The target is SsrA-binding protein from Gammaproteobacteria: MSQTKSSTIALNRRARHEFFIEERFEAGLSLLGWEVKSLRAGKCNLTDAYVLLKNNEAWVIGVHIQPLIAASTHVIADPTRTRKLLLRAREIDRLFGEVKQKGHTCIPLAMYWSGGRAKIEIALVKGKQLHDKRDAEKDRDWKREKARVMRNRG

The starting nanobody, numbered sequentially like the target: QVQLVESGGGSVQAGGSLRLSCAASGVYSLLDDLGWFRQAPGKQREFVAAINRKSGTTYYADSVKGRFTITRDNAKNTMYLQMDSLKPEDTAVYYCNARQKPSESFSRNYWGQGTQVTVSS

A model of the two together, with the target as the first chain:
Amino acid sequence: MSQTKSSTIALNRRARHEFFIEERFEAGLSLLGWEVKSLRAGKCNLTDAYVLLKNNEAWVIGVHIQPLIAASTHVIADPTRTRKLLLRAREIDRLFGEVKQKGHTCIPLAMYWSGGRAKIEIALVKGKQLHDKRDAEKDRDWKREKARVMRNRG
Amino acid sequence: QVQLVESGGGSVQAGGSLRLSCAASGVYSLLDDLGWFRQAPGKQREFVAAINRKSGTTYYADSVKGRFTITRDNAKNTMYLQMDSLKPEDTAVYYCNARQKPSESFSRNYWGQGTQVTVSS
């Protein structure tokens, strides 16, 4: 991340504890007017967000932008609407190829102002090894039970 | 940011009923699966029931099938476990769980703190 603290809108602090960061990308966002106003007031949370790769496009899911109280009643403000990421075609191809590897995903690390526009830093990441036995058991239980039920249905 | 809070636990006589609730805060629409696990003293945690948030498809462990019913209310960001015909073997701490799958190879789990269910004979 290559901005000053004064340009920062939001950081995903959880990401450093959950993931090994392998590669970072800067993306643009298609934002609504009310969202831009909210971001200038620092009303953004990235903690549980992720990047969805689908149909040769990239989208950020779960970024929470809180509408300002002054938002017009004529504006339908969905704080967690899905937002398209603006990336170069080569970057999208790279993300699609890499996210298929075991334990990998793509997540937002930060939002910030650059050149008068809101930007989002996303990263290819690998989940850290589960060192807690209880966490490993929980994930296996989910996979086993879901697979069992799917077989029985069909 | 997603946090899960259970309620509805307690003590009941065998054959009785309890209804557990799990309220989710944060971005509920990020969650793909909702469920319940339980852990009795000295035993490993075991799966109880799950529901797909979007479709409503349900899954049950064999030990509770026919006695427990999982539902969710997407408007209230809450899921429920109706537990009927309770047995002493159902005594455990019940944990609500939610799972997010950002990719085919990675999932995030969120856990509540647990609520005690005690079934007396």

All structures and effects here come from computational prediction, and real binding may differ.

## Trial 1

Would you expect A to W at position 50, F to W at 106 and N to W at 109 to help this nanobody engage the target? No, they are predicted to hinder it.

Binder A50, in CDR2, starts against target W142. In CDR3, F106 rests on target F19 and G127, while N109 grazes D139 and W142. The variant has no reliable pose, perhaps because the added bulk cannot fit.

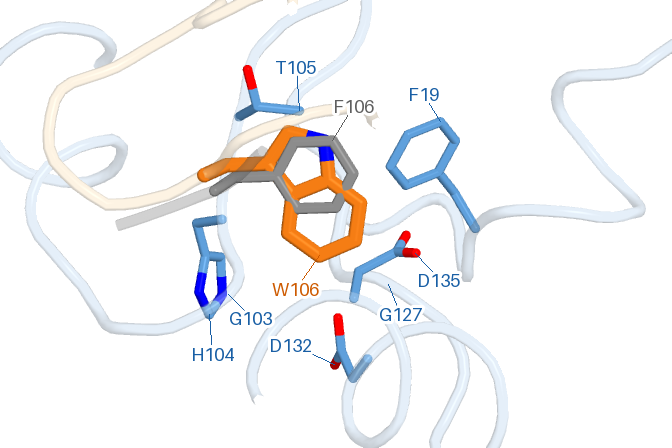
F to W at 106 near target F19 and G127, with the old side chain gray, the new orange and target residues blue. Throughout, dashed lines are the polar contacts of just the one model drawn; the description keeps to bonds found in a majority of the models.

## Trial 2

Is D to K at position 32, in CDR1, affinity-enhancing, affinity-reducing or neutral? Affinity-enhancing, by prediction, and it becomes the baseline.

Neither side chain steadily touches the target, and binder D62 loses its salt bridge to target R148. The contacts do not explain the gain.

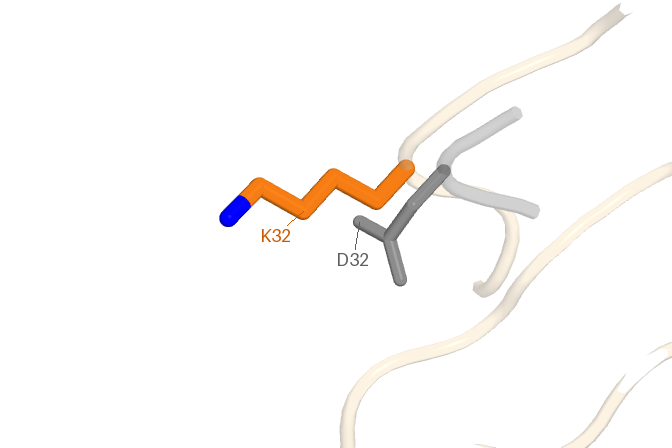
D to K at 32, with no target residue near enough to draw.

## Trial 3

Do Y to V at position 59, S to D at 103 and S to I at 107 make a stronger binder, a weaker one or no change? A much weaker one is predicted.

Binder Y59, in CDR2, lies on target K146 and M150. In CDR3, S103 hydrogen-bonds to the target's H104 backbone, and S107 brushes D139. No dependable pose emerges, and no single replacement can be blamed.

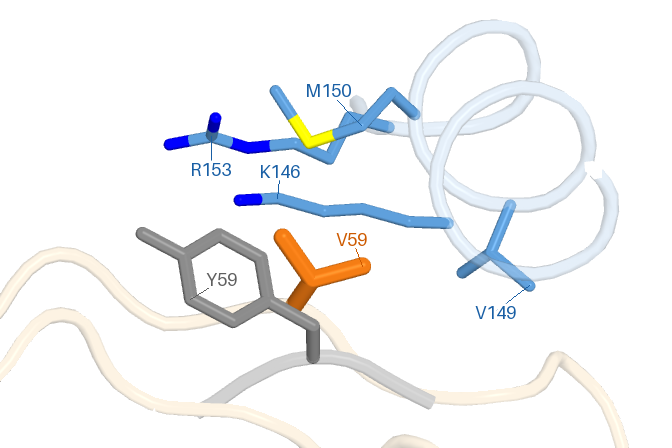
Y to V at 59 near target K146 and M150.

## Trial 4

Do P to M at position 102, E to P at 104 and F to V at 106, all in CDR3, sacrifice binding strength? No, predicted strength improves greatly, and all three enter the baseline.

Binder P102 rests on target Y50; M102 also reaches F19 and T105. Unlike proline, methionine has a backbone NH, which may enable its new backbone hydrogen bond to T105. The smaller V106 trades target F19 for H104, keeping G103 and T105. Position 104 goes from no steady contact to grazing target V99. The loop may fit these strands better, but the credit is shared.

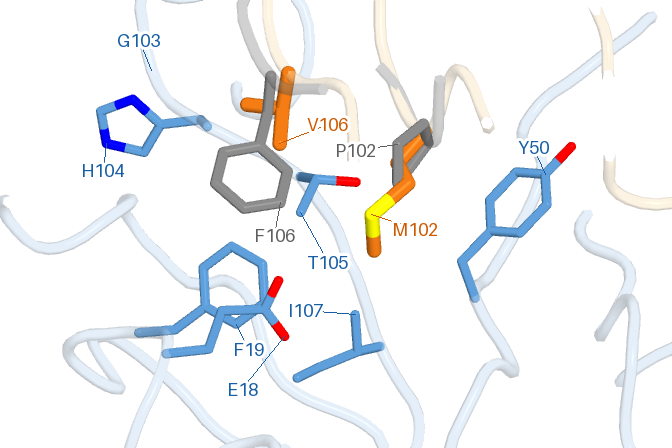
F to V at 106 and P to M at 102 among target F19, Y50, H104 and T105.

## Trial 5

Should Y to V at position 59, alone, help engagement? No, predicted engagement seems about the same, so the baseline stays.

Valine exchanges tyrosine's contacts with target M150 and R153 for V149, while binder T57 picks up R153. The ring looks dispensable, which casts suspicion on trial 3's other replacements, though the baseline has since changed.

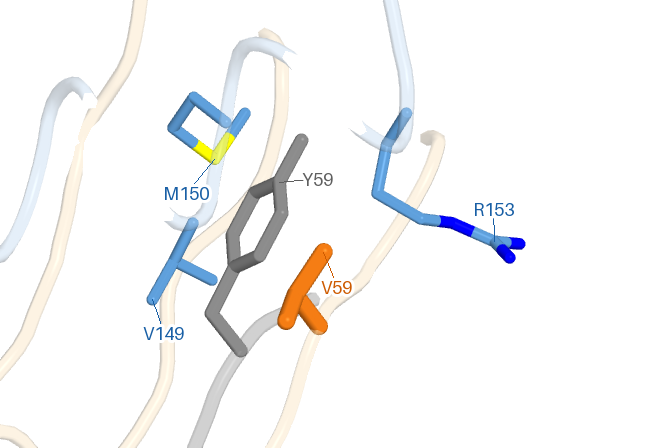
Y to V at 59 beside target V149, M150 and R153.

## Trial 6

How would you classify the effect on affinity of D to Y at position 33, R to I at 99 and S to E at 107? Strongly affinity-reducing, in the prediction.

Binder D33 (CDR1) and R99 (CDR3) both touch target W142, and D33 forms a salt bridge with K146. S107 has no steady partner. The variant finds no convincing pose; removing D33's charge is one possible cause.

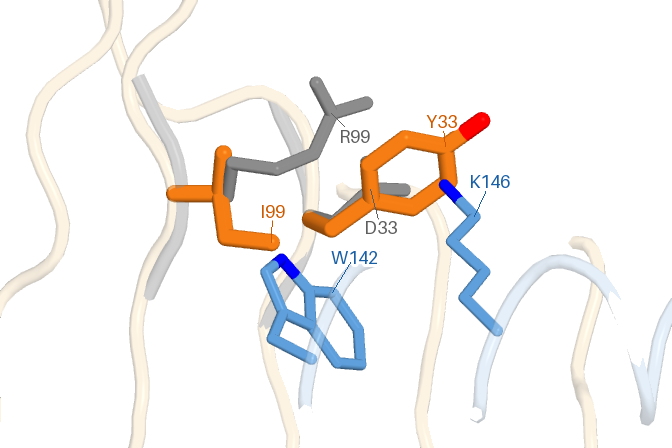
D to Y at 33 and R to I at 99, overlaid on the baseline pose near target W142 and K146.

## Trial 7

Where does Y to P at position 110 belong: stronger, weaker or unchanged? It is predicted to be far weaker.

Binder Y110, at the end of CDR3, hydrogen-bonds to target D48. Proline cannot supply that bond and also constrains the backbone. Either could explain why no trustworthy pose remains.

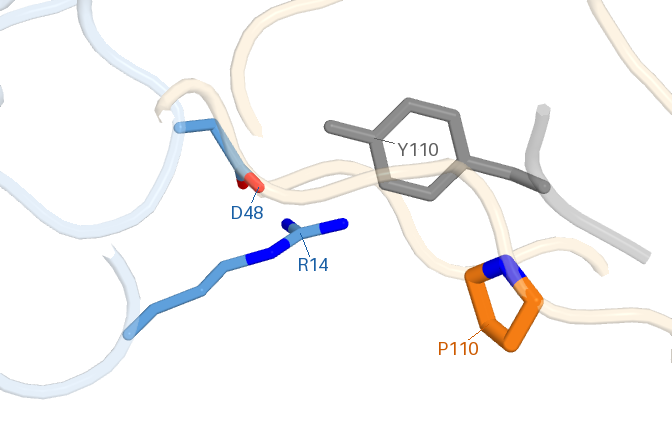
Y to P at 110, overlaid on the baseline pose near target R14 and D48.

## Trial 8

Does S to Y at position 105, in CDR3, cost binding strength? Yes, predicted strength falls.

Serine hydrogen-bonds to the backbone of target G103, whereas tyrosine leans on K102. Binder M102 also stops packing on target T105, and Y59 on R153. A small polar side chain seems better suited to this target loop.

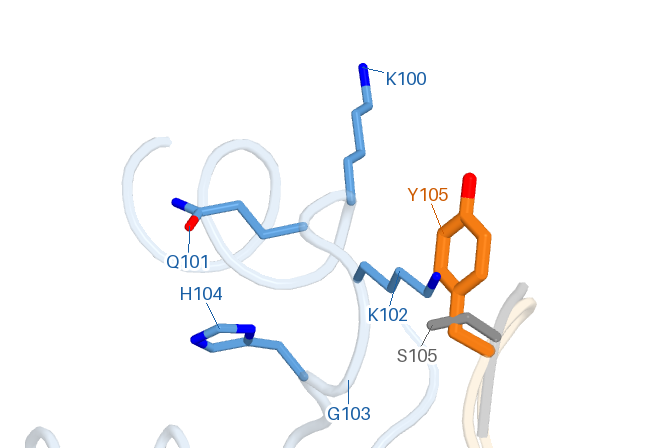
S to Y at 105 beside target K102 and G103.

## Trial 9

Would R to Q at position 99, S to G at 105 and Y to F at 110 help engagement? No, they are expected to hinder it severely.

Binder Q99 hydrogen-bonds to target W142 and removes the positive charge near K146. But G105 and F110 lack hydroxyls, and the hydrogen bonds to target G103 and D48 vanish, although F110 still touches D48. Binder M102's backbone bond to T105 goes too. These losses plausibly outweigh the gain.

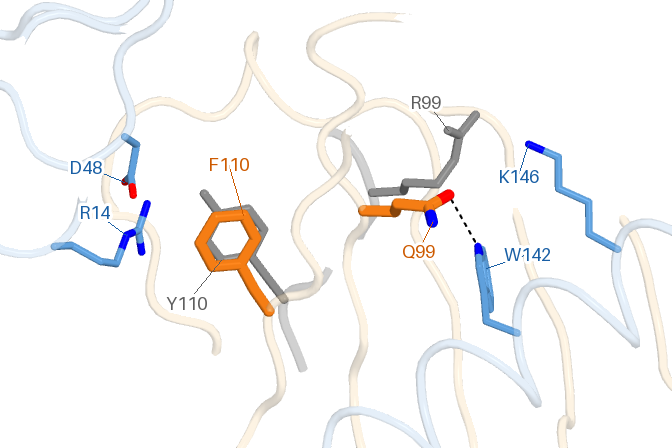
R to Q at 99 and Y to F at 110 with target D48, W142 and K146.

## Trial 10

Do D to Y at position 33, Y to F at 59 and S to D at 103 enhance affinity, reduce it or leave it alone? They sharply reduce predicted affinity.

No reliable pose appears. Position 59 has tolerated valine, so the likelier causes are losing binder D33's salt bridge to target K146, or putting an acid where S103 bonds to the H104 backbone. Aspartate has no hydroxyl to donate to a backbone carbonyl.

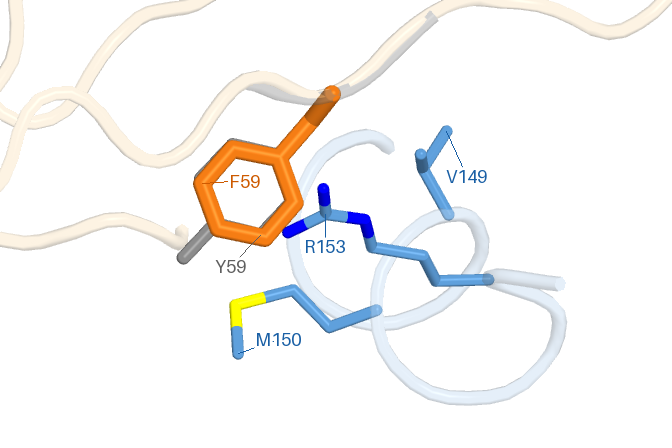
Y to F at 59, overlaid on the baseline pose near target M150 and R153.

## Trial 11

Stronger, weaker or unchanged: where would you put T to V at position 57, M to F at 102 and R to F at 108? Much weaker, as modelled.

Binder T57, in CDR2, only skims target R153, while M102 lies among F19, Y50 and T105. R108, in CDR3, forms a salt bridge with target E18 and hydrogen-bonds to the D48 backbone. Phenylalanine's ring can do neither, which may contribute to the lack of a credible pose.

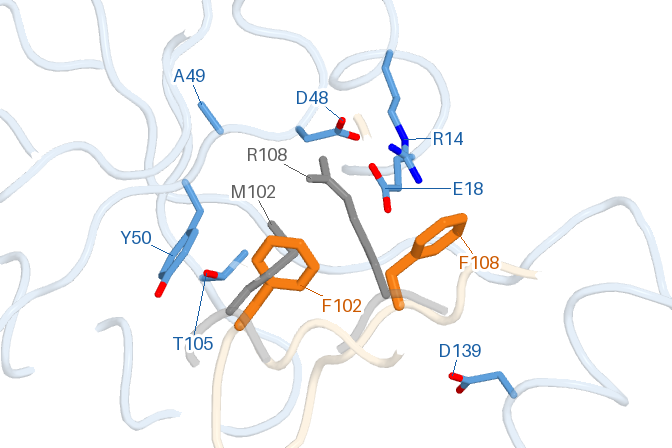
M to F at 102 and R to F at 108, overlaid on the baseline pose near target E18, D48 and Y50.

## Trial 12

Is strength sacrificed by V to H at position 27, P to W at 104 and V to Q at 106? Yes, a large loss is predicted.

In CDR1, H27 keeps valine's contact with target T80 and adds H64. W104 reaches target K100 and K102 and bonds to the V99 and K100 backbone. Q106 bonds to the G103 backbone but leaves H104. Meanwhile binder L30 stops packing on target Y50, and M102 on T105. The new contacts may come at the expense of the existing fit.

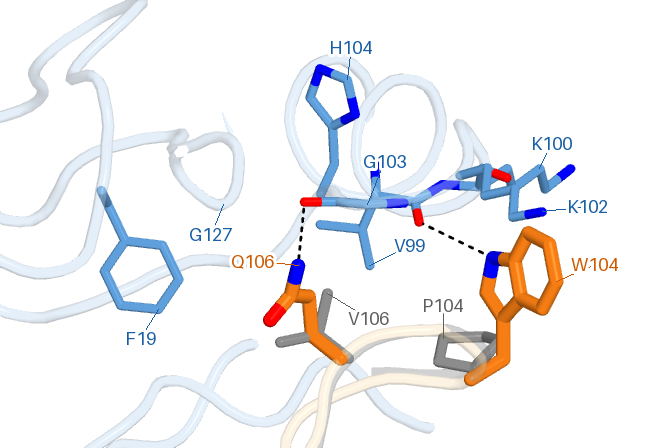
V to Q at 106 and P to W at 104 near target V99, K100, K102 and G103.

## Trial 13

Would you expect Y to W at position 59, R to Y at 99 and P to G at 104 to aid engagement? Yes, they are predicted to help, and form the new baseline.

Binder W59 keeps target R153 and swaps M150 for V149. Y99 leaves target W142 and lies against K146, without arginine's charge repulsion. G104 makes only glancing contact, but its flexibility may let the loop resettle: binder S103 now bonds to target V51 and T105, while M102 releases F19 and T105.

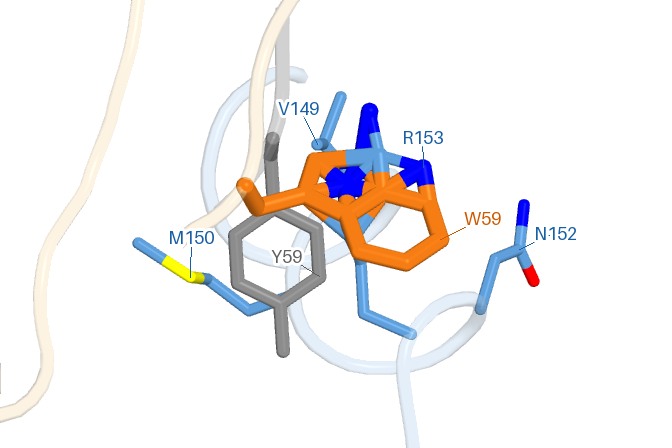
Y to W at 59 beside target V149, M150 and R153.

## Trial 14

How would you class A to W at position 50, S to V at 107 and N to Q at 109? As heavily affinity-reducing, by prediction.

Binder A50 now sits against target M150, while S107 and N109 just brush K143. No dependable pose results. As in trial 1, tryptophan at 50 may crowd the target helix, though it is never tried alone.

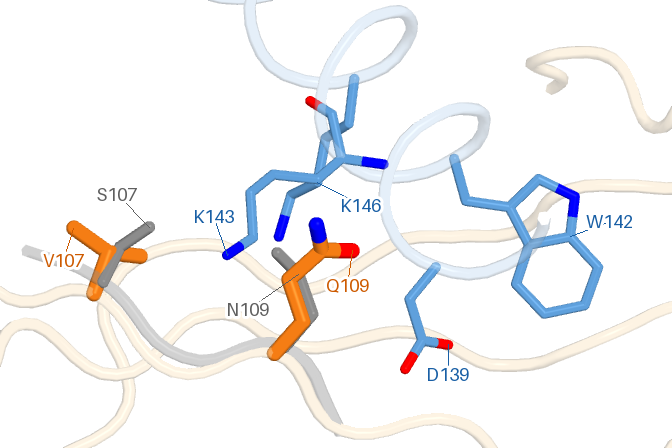
N to Q at 109 and S to V at 107, overlaid on the baseline pose near target D139, K143 and K146.

## Trial 15

Does D to N at position 33 make a stronger binder, a weaker one or no change? A far weaker one is predicted.

The variant has no convincing pose despite a nearly identical side-chain shape, suggesting that the charge matters. Yet binder D33 now only packs on target M150, without its earlier salt bridge to K146, so the contacts leave the size of the loss unexplained.

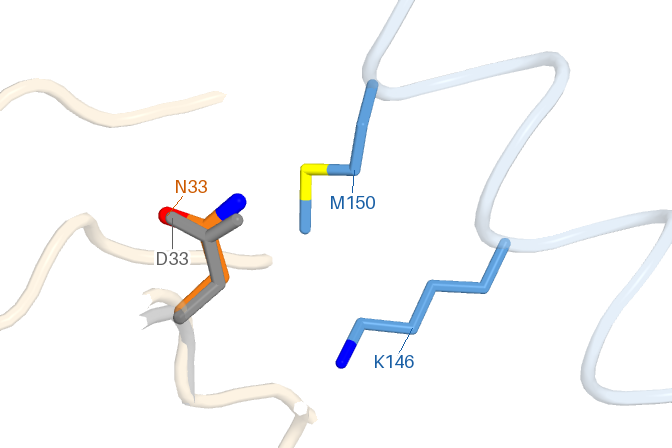
D to N at 33, overlaid on the baseline pose near target K146 and M150.

## Trial 16

Does W to Y at position 59 give up binding strength? No, predicted strength is roughly preserved, and the baseline keeps tryptophan.

Tyrosine retains target R153 and exchanges V149 for M150. Trial 13's gain therefore probably comes from position 99, 104 or both.

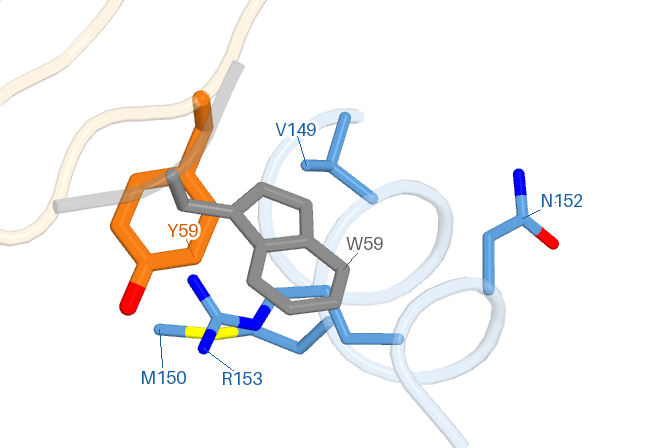
W to Y at 59 beside target V149, M150 and R153.

## What this target wants

The best design, from trial 13, carries K32, W59, Y99, M102, G104 and V106. It is predicted to bind far better than the start, with moderate confidence in its interface.

Its sequence is: QVQLVESGGGSVQAGGSLRLSCAASGVYSLLKDLGWFRQAPGKQREFVAAINRKSGTTWYADSVKGRFTITRDNAKNTMYLQMDSLKPEDTAVYYCNAYQKMSGSVSRNYWGQGTQVTVSS

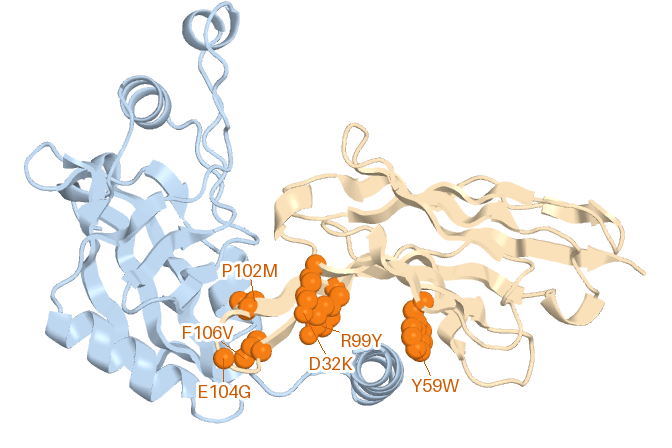
The final complex, with the target pale blue, the binder pale orange and changed side chains as orange spheres.

Around target R14, E18 and D48, the predictions favor hydrogen-bond donors: binder R108 and Y110, with Q100 also bonding to D48's backbone. Against the strands bearing target F19, Y50 and T105, they favor nonpolar M102 and V106 with small S103, G104 and S105 between them, mostly tested in combination. Binder L30 adds packing on Y50.

Along the target helix from W142 to R153, they favor an acid at binder position 33 and possibly a neutral ring at 99 and a small residue at 50. Position 59 tolerates valine, tyrosine or tryptophan. Lysine at 32 is preferred without an evident contact.

The predictions argue against neutralizing D33, proline at 110 and tyrosine at 105, and, less certainly, against tryptophan at 50, an acid at 103 or removing R108.